Side-chain replacements in a minibinder against 3-oxoacyl-[acyl-carrier protein] reductase

A tyrosine at the end of a helix, offering both an aromatic face and a hydroxyl, marked one edge of the site on the target, 3-oxoacyl-[acyl-carrier protein] reductase from Bacillota. The 63-residue starting binder reached this residue and paired two strands with the target's. All structures and binding changes were computed from modelled interfaces, not measured.

Target: MVFEQADFTNEESTLKMIKRITEKYGEISHVVHLSSVRVENIKFKNTNWDSYNTAYNIQVRSIYIILKELLPYMEKDKYGKIVLMLSSCTINEPPKYWSDYVTNKYALLGFMKALAAEYVHKKININAISPSMIETQFLQNIPDIMIEKNAALSPLKRNAQVQDIVPLIKFLLSDEASYITGQNIAITGGNR

Starting binder: VEIFVRPNDDGIVTANAVFRDDDGRLVLVNFTRPESETVEDVLTGRGTSRSARIFRELLPDSS

The predicted pose of the binder on its target:
């Protein structure tokens, strides 16, 4: 296993990393994009463009740079599997005060749909998953009462866990999913 | 809702991992982690971000 770290303030660093991996280990055929930013409740009048642009660079520009380098190899091989992690905010009506987060997740949705259409004839599958709140080990900053409220509103009376997400990612990366492309699949426990 | 530290507050780093899956294919996972956490924190299951924990569970022999 190889681990490479990119400087998110320098897009050339990301490009160099991808080229090193390709030269040393061969062609990458499977990509999972999980990068995201923290959601914050910020009224639109209090937002600023620097914050929007930072979120865009982490969530959208990062995968753009990666796929710009990798898609030519997948196209030559006529094989590739790509999964982008979005959010249930692209499925349901989004909450108030999330304009930057929602904008970037919808930008990823558009990106996924456009590339899936362009690359389907190259036998490259590009899909997205849109989970609802995923419980992780508590760090800080999230009150237990908010976690409990979201779980109580869920039809299954619980929040999603990582174990609810990973099997779908693995399936979408498999050859058994070859007829599935351009899809944004909700993982919401039955929330509309 | 995903929960991450903002880049400007404690630094969030974008990380890329490449591994071979059970079929021998190269998989690239792009995820984020707090700058205060190390790569080894992520690999040993001590990572706190949702994307890092999803990444950890995608690795072969992760369970």
């Amino acid at each position: 296993m190889v681990f490479e770290q990119a400087d998110f303030t320098n897009e050339e660093s990301t490009l160099k990393m991808i080229k090193r991996i390709t030269e040393k280990y061969g062609e990458i055929s499977h990509v999972v994009h999980l990068s995201s930013v923290r959601v914050e409740n910020i009224k639109f009048k209090n937002t600023n463009w620097d914050s929007y642009n930072t979120a865009y660079n982490i969530q959208v520009r990062s995968i753009y740079i990666i796929l710009k380098e990798l898609l030519p190899y997948m196209e030559k091989d006529k094989y590739g599997k790509i999964v982008l992690m979005l959010s249930s905010c692209t499925i349901n009506e989004p909450p108030k005060y999330w304009s930057d987060y929602v904008t970037n997740k919808y930008a990823l949705l558009g990106f996924m749909k456009a590339l899936a259409a362009e690359y389907v004839h190259k036998k490259i599958n590009i899909n997205a998953i849109s989970p609802s709140m995923i419980e992780t080990q508590f760090l800080q900053n999230i009150p237990d009462i908010m976690i409990e409220k979201n779980a109580a509103l869920s039809p299954l009376k619980r929040n999603a866990q990582v174990q609810d997400i990973v099997p779908l990612i693995k399936f979408l990366l498999s050859d058994e999913a070859s007829y599935i492309t351009g899809q944004n699949i909700a993982i919401t426990g039955g929330n509309r | 809702v995903e929960i991450f530290v903002r880049p400007n507050d404690d630094g969030i780093v974008t990380a890329n991992a490449v591994f071979r899956d059970d079929d021998g294919r190269l998989v690239l996972v792009n995820f984020t982690r707090p700058e205060s956490e190390t790569v080894e924190d992520v690999l040993t299951g001590r990572g706190t971000s949702r994307s890092a924990r999803i990444f950890r569970e995608l690795l072969p022999d992760s369970s």

Each trial modified the working design, the best sequence so far.

Trial 1. The replacements were Pro7Thr, Phe31Gln and Leu59Arg. Pro7 had no stable contact, Phe31's backbone hydrogen-bonded to target Ser35, and Leu59 lay against target Met1. With these introduced, predicted affinity fell, and they were dropped. Gln31 kept the bond, but Arg59 left Met1, suggesting a cost in hydrophobic contact.

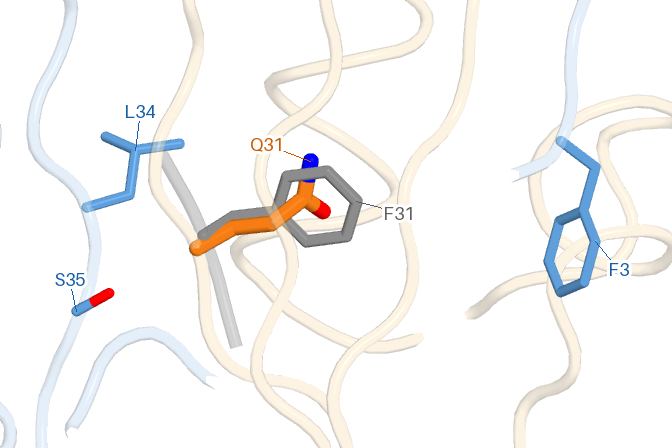
Phe31Gln near target Phe3, Leu34 and Ser35, with the old side chain gray, the new orange and target residues blue. The close-ups each come from a single predicted structure, whose polar contacts are dashed; the text counts only contacts that most of the models share.

Trial 2. Val1Ala, Val27Gly and Leu58Ile altered a free terminus, a strand residue against target His30, and a helix residue against target Ile169 and Lys170. Should the binder carry these, the model indicated, affinity would fall sharply, so none was kept. The pose shifted, Gly27 only grazed His30, and Ile58 lost Lys170. Flexible glycine may have destabilized the pairing strand.

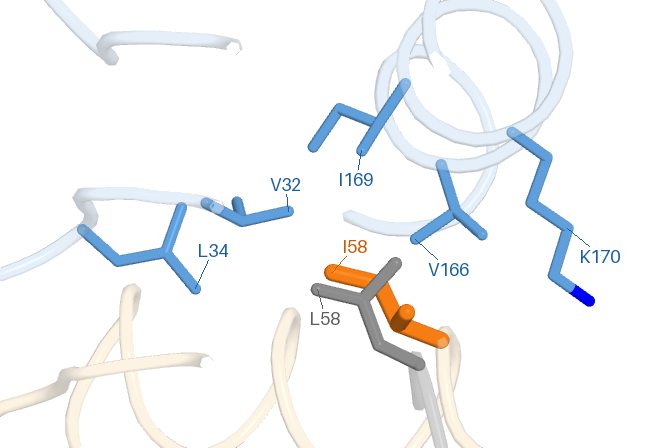
Leu58Ile near target Val166, Ile169 and Lys170.

Trial 3. Val18Tyr, Val27His and Phe31Asn changed strand residues contacting target Val2 and Ile21, His30, and Ser35, respectively. The variant was predicted to bind much less strongly than the working design and was discarded. Tyr18 reached more residues and His27 retained His30, but Asn31 lost the Ser35 bond. Disturbed strand geometry may have outweighed the added contact.

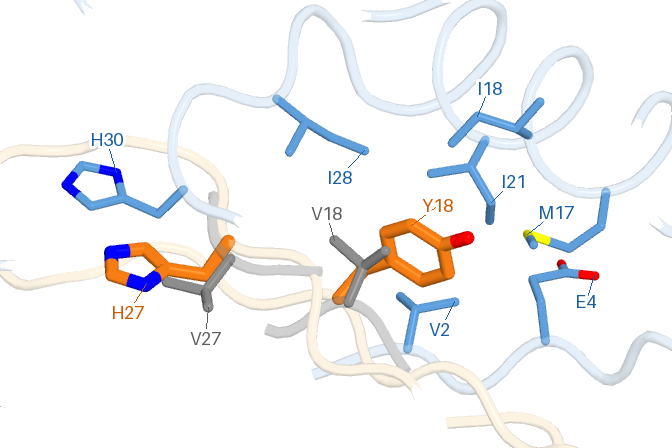
Val18Tyr and Val27His near target Val2, Glu4, Ile21, Ile28 and His30.

Trial 4. Val27Ala, Leu28Ala and Arg53Gln shortened side chains resting on target His30, Ile28 and Thr136, respectively. When they were introduced, modelled binding weakened greatly, and they were rejected. Ala28 preserved its backbone pairing, while Ala27 and Gln53 made only marginal contact. Since all three replacements of Val27 accompanied large losses, its β-branched, strand-favoring shape may have mattered.

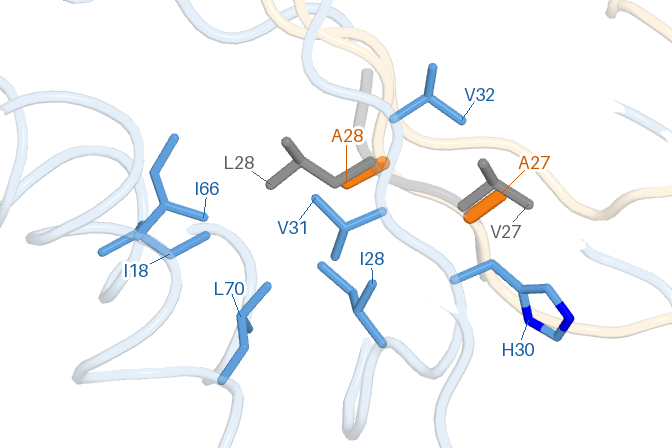
Leu28Ala and Val27Ala near target Ile28, His30, Val32 and Ile66.

Trial 5. Pro7Glu alone replaced a first-strand residue with no stable target contact. With it introduced, predicted affinity rose, and it entered the working design. Glu7 scarcely touched the target, but the pose shifted and binder Glu2 gained a salt bridge to target Arg20 and a hydrogen bond to target Tyr25. The benefit was probably indirect, perhaps because proline had constrained the strand, although Thr7 had not rescued trial 1.

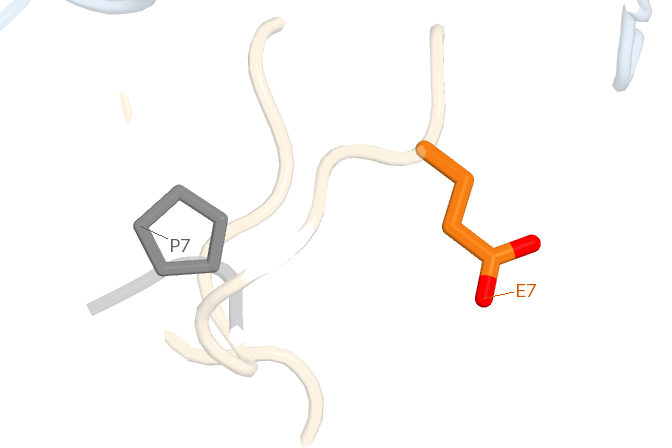
Pro7Glu, with the old binder laid onto the new pose and no target residue close enough to draw.

Trial 6. The replacements were Phe4Met, Thr32Ile and Gly47Met. Phe4 lay on target Met17, Arg20 and Ile21, Thr32 hydrogen-bonded to the target Ser36 backbone, and Gly47 brushed target Phe138. The variant's affinity was expected to fall, and it was set aside. Met4 left the helical patch for target Phe3, and Ile32, lacking a hydroxyl, lost its bond. Either could have contributed.

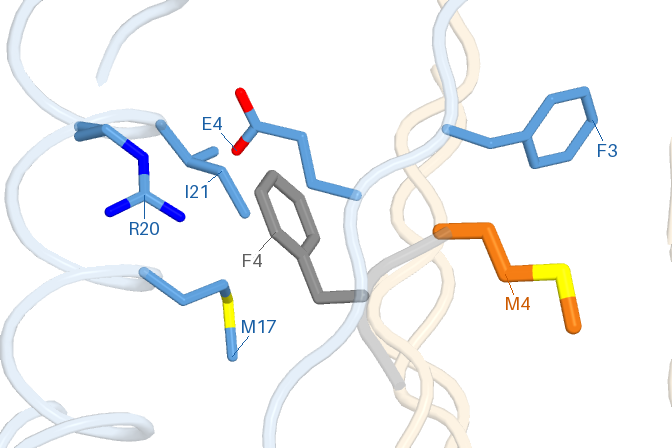
Phe4Met near target Phe3, Met17, Arg20 and Ile21.

Trial 7. Glu2Asp, Leu26Val and Asn30Gln were combined. Glu2 bridged to target Arg20 and Lys24, Leu26 lay on target Tyr25 and Ile28, and Asn30 paired with target Val32, Leu34 and Ser35. The variant appeared in the model to bind more strongly and became the working design. Asp2 kept the Lys24 bridge, Val26 kept its contacts, and the longer Gln30 added hydrogen bonds to target His33 and Ser62. That reach plausibly helped, as may new backbone pairing by binder Ile3 and Val5.

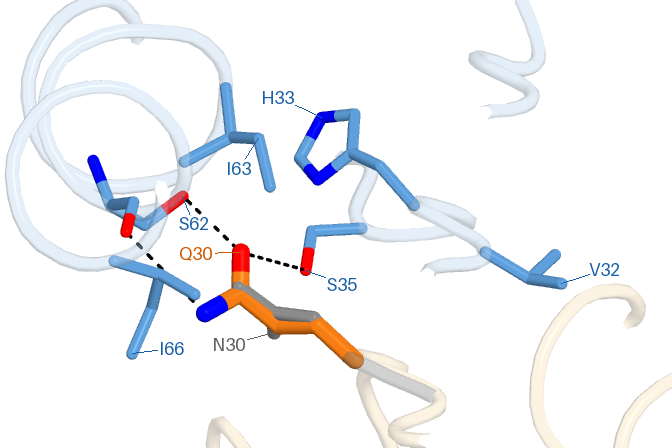
Asn30Gln near target His33, Ser35 and Ser62.

Trial 8. Val5Leu, Asn16Asp and Ser51Ala changed residues paired with target Glu4 and Ala6, touching target Phe8 and Met17, and touching target Leu34, respectively. When they were introduced, predicted binding weakened, and none was retained. Leu5 paired with target Val2 and Glu4 instead, and Asp16 lost Phe8. The altered pairing, or a charge beside nonpolar residues, may have been unfavorable.

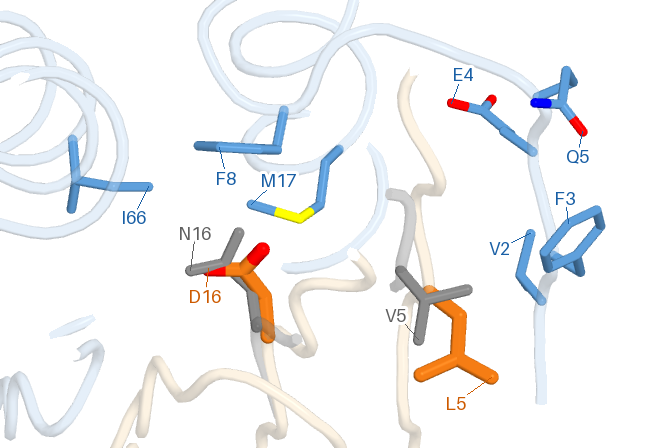
Val5Leu and Asn16Asp near target Val2, Glu4, Phe8 and Met17.

Trial 9. Phe4Leu, Ile12Glu and Asn16Ala were tested. Phe4 and Asn16 both touched target Phe8 and Met17, and Ile12 touched target Val37. With these introduced, computed affinity fell, leaving the working design unchanged. Glu12 formed a salt bridge with target Arg38, but Leu4 lost Phe8 and Ala16 lost stable contact altogether. The bridge apparently could not offset the reduced packing.

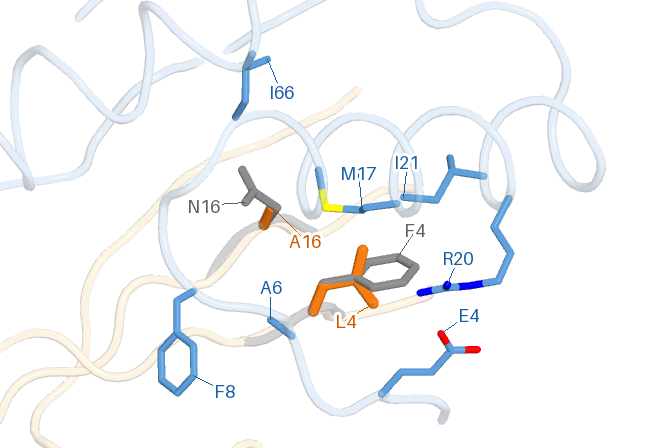
Phe4Leu and Asn16Ala near target Phe8, Met17 and Ile21.

Trial 10. The replacements were Asp2Val, Arg20Asn and Leu58Phe. Asp2 bonded to target Lys24 and Tyr25, Arg20 to the target Tyr25 backbone, and Leu58 lay on target Ile169 and Lys170. A binder carrying these was expected to lose affinity and was not pursued. Phe58 added target Val166, but the polar bonds from positions 2 and 20 disappeared, probably loosening this edge.

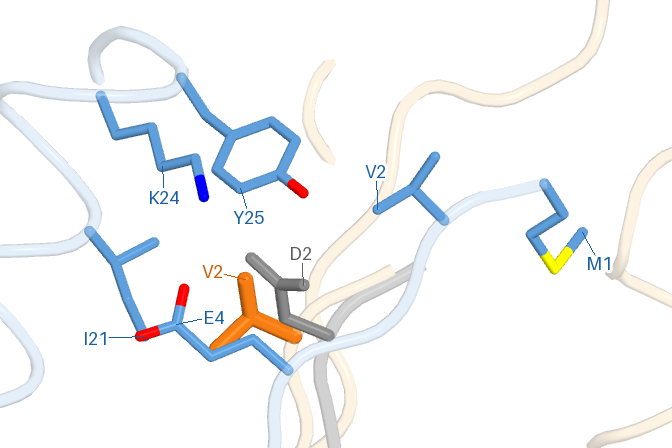
Asp2Val near target Ile21, Lys24 and Tyr25.

Trial 11. Arg6Pro, Leu43Arg and Glu57Arg altered a salt bridge to target Asp7, a contact with target Met1, and contacts with target Val162 and Val166, respectively. The variant was predicted to bind far less strongly and was discarded. Arg43 still touched Met1, Arg57 lost Val162, and Pro6 lost the bridge. Proline, lacking a backbone NH, may also have disrupted the strand.

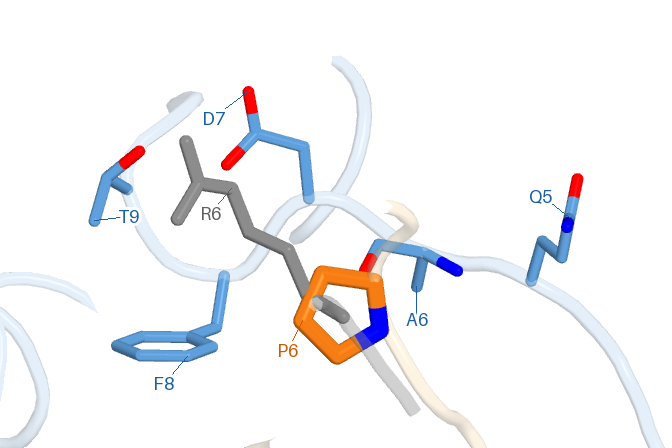
Arg6Pro near target Asp7, Phe8 and Thr9.

Trial 12. Phe4Ile, Val26Thr and Thr32Arg changed residues lying on target Met17 and Ile21, Tyr25 and Ile28, and Ser35, respectively. When they were introduced, modelled binding weakened greatly, and they were dropped. Ile4 kept most contacts and Thr26 gained a hydrogen bond to the target Tyr25 backbone. Arg32, however, sat near target Arg38, making repulsion a plausible contributor.

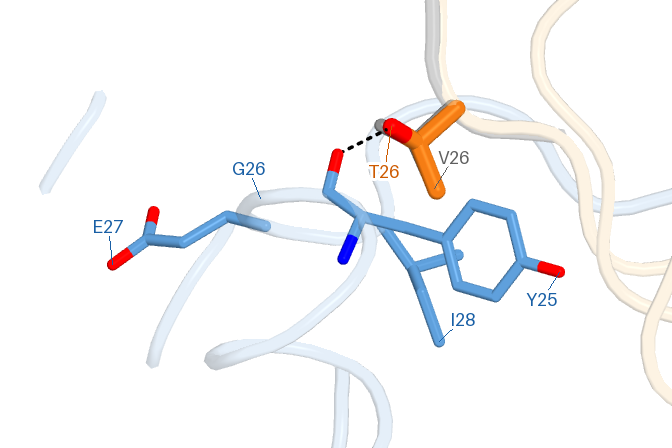
Val26Thr near target Tyr25, Glu27 and Ile28.

Trial 13. Val29Tyr, Arg50Met and Ile54Val were combined. Val29 touched target Val32 and Leu34, Arg50 target Ile134, and Ile54 target Leu34, Met85 and Val162. With these introduced, predicted affinity fell steeply, and none was kept. Tyr29 and Met50 retained their partners, but Val54 lost Met85 and Val162. The smaller valine may have underfilled this hydrophobic patch, or tyrosine crowded it.

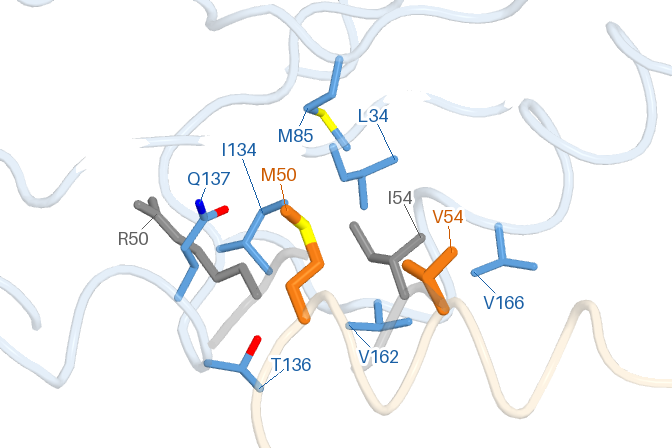
Ile54Val and Arg50Met near target Leu34, Met85, Ile134 and Val162.

Trial 14. The replacements were Asp9Pro, Phe19Tyr and Leu28Phe. Asp9 had no stable contact, Phe19 grazed target Tyr25, and Leu28 touched target Ile28 and Ile66. A binder carrying these was expected to gain affinity and became the working design. Tyr19 remained peripheral, Pro9 met target Thr54, and Phe28 additionally reached target Met17, Ile21 and Val31. The ring likely filled this hydrophobic pocket better, although its effect was not isolated.

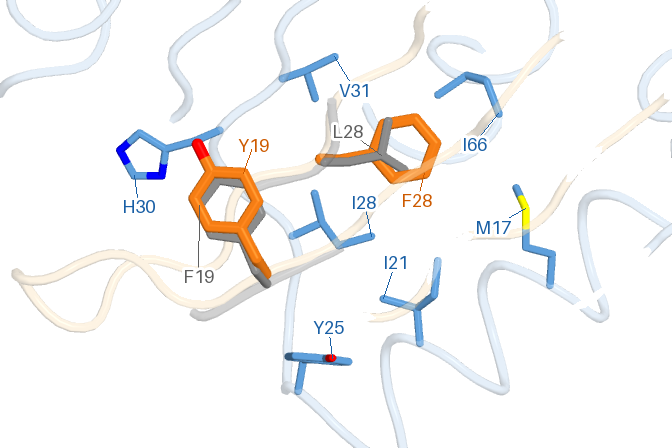
Leu28Phe and Phe19Tyr near target Met17, Ile21, Tyr25, Val31 and Ile66.

Trial 15. Asn16Ser, Thr32Ser and Arg53Ala trimmed side chains on target Phe8 and Met17, Ser35, and Thr136, respectively. The variant seemed in the model to bind less strongly and was rejected. Ser16 kept its contacts, but Ser32 lost Ser35, Ala53 scarcely reached Thr136, and binder Gln30 lost target Ser62. These small losses probably accumulated.

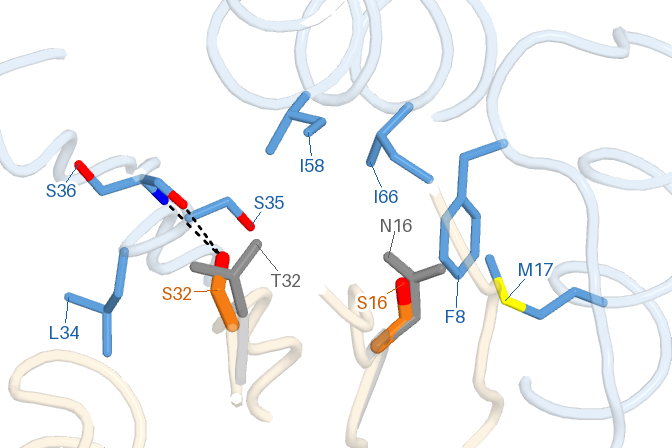
Thr32Ser and Asn16Ser near target Phe8, Met17, Ser35 and Ser36.

The best design, from trial 14, carried Glu2Asp, Pro7Glu, Asp9Pro, Phe19Tyr, Leu26Val, Leu28Phe and Asn30Gln. It was predicted to bind far better than the starting binder, with a confidently modelled interface.

Final binder: VDIFVRENPDGIVTANAVYRDDDGRVVFVQFTRPESETVEDVLTGRGTSRSARIFRELLPDSS

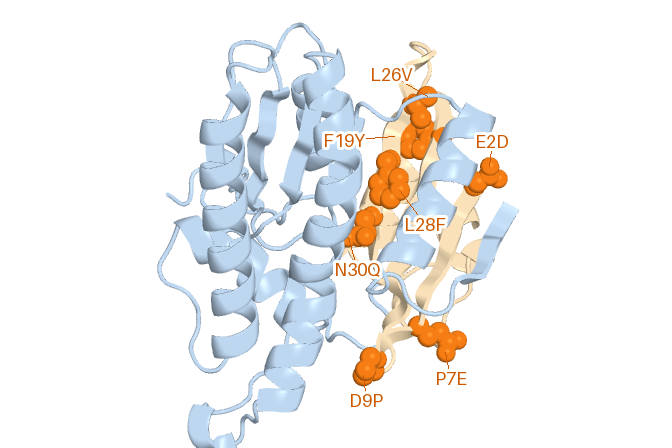
The final complex, with the target pale blue, the binder pale orange and side chains differing from the start as orange spheres.

The predictions favored backbone pairing through binder positions 3, 5, 28 and 30, with valine at 27. They favored aromatic rings at 4 and 28 against target Met17 and Ile21, and aliphatic bulk at 54 and 58 against target Met85, Val162 and Ile169. The preferred polar residues were an acid at 2 for target Lys24 and Tyr25, arginine at 6 for target Asp7, glutamine at 30 for target Ser62, and threonine at 32 for target Ser36. They disfavored proline at 6 or 7, shrinking packed side chains, and placing positive charge beside target Arg38. Only Pro7Glu was tested alone, so the other preferences remained inferences.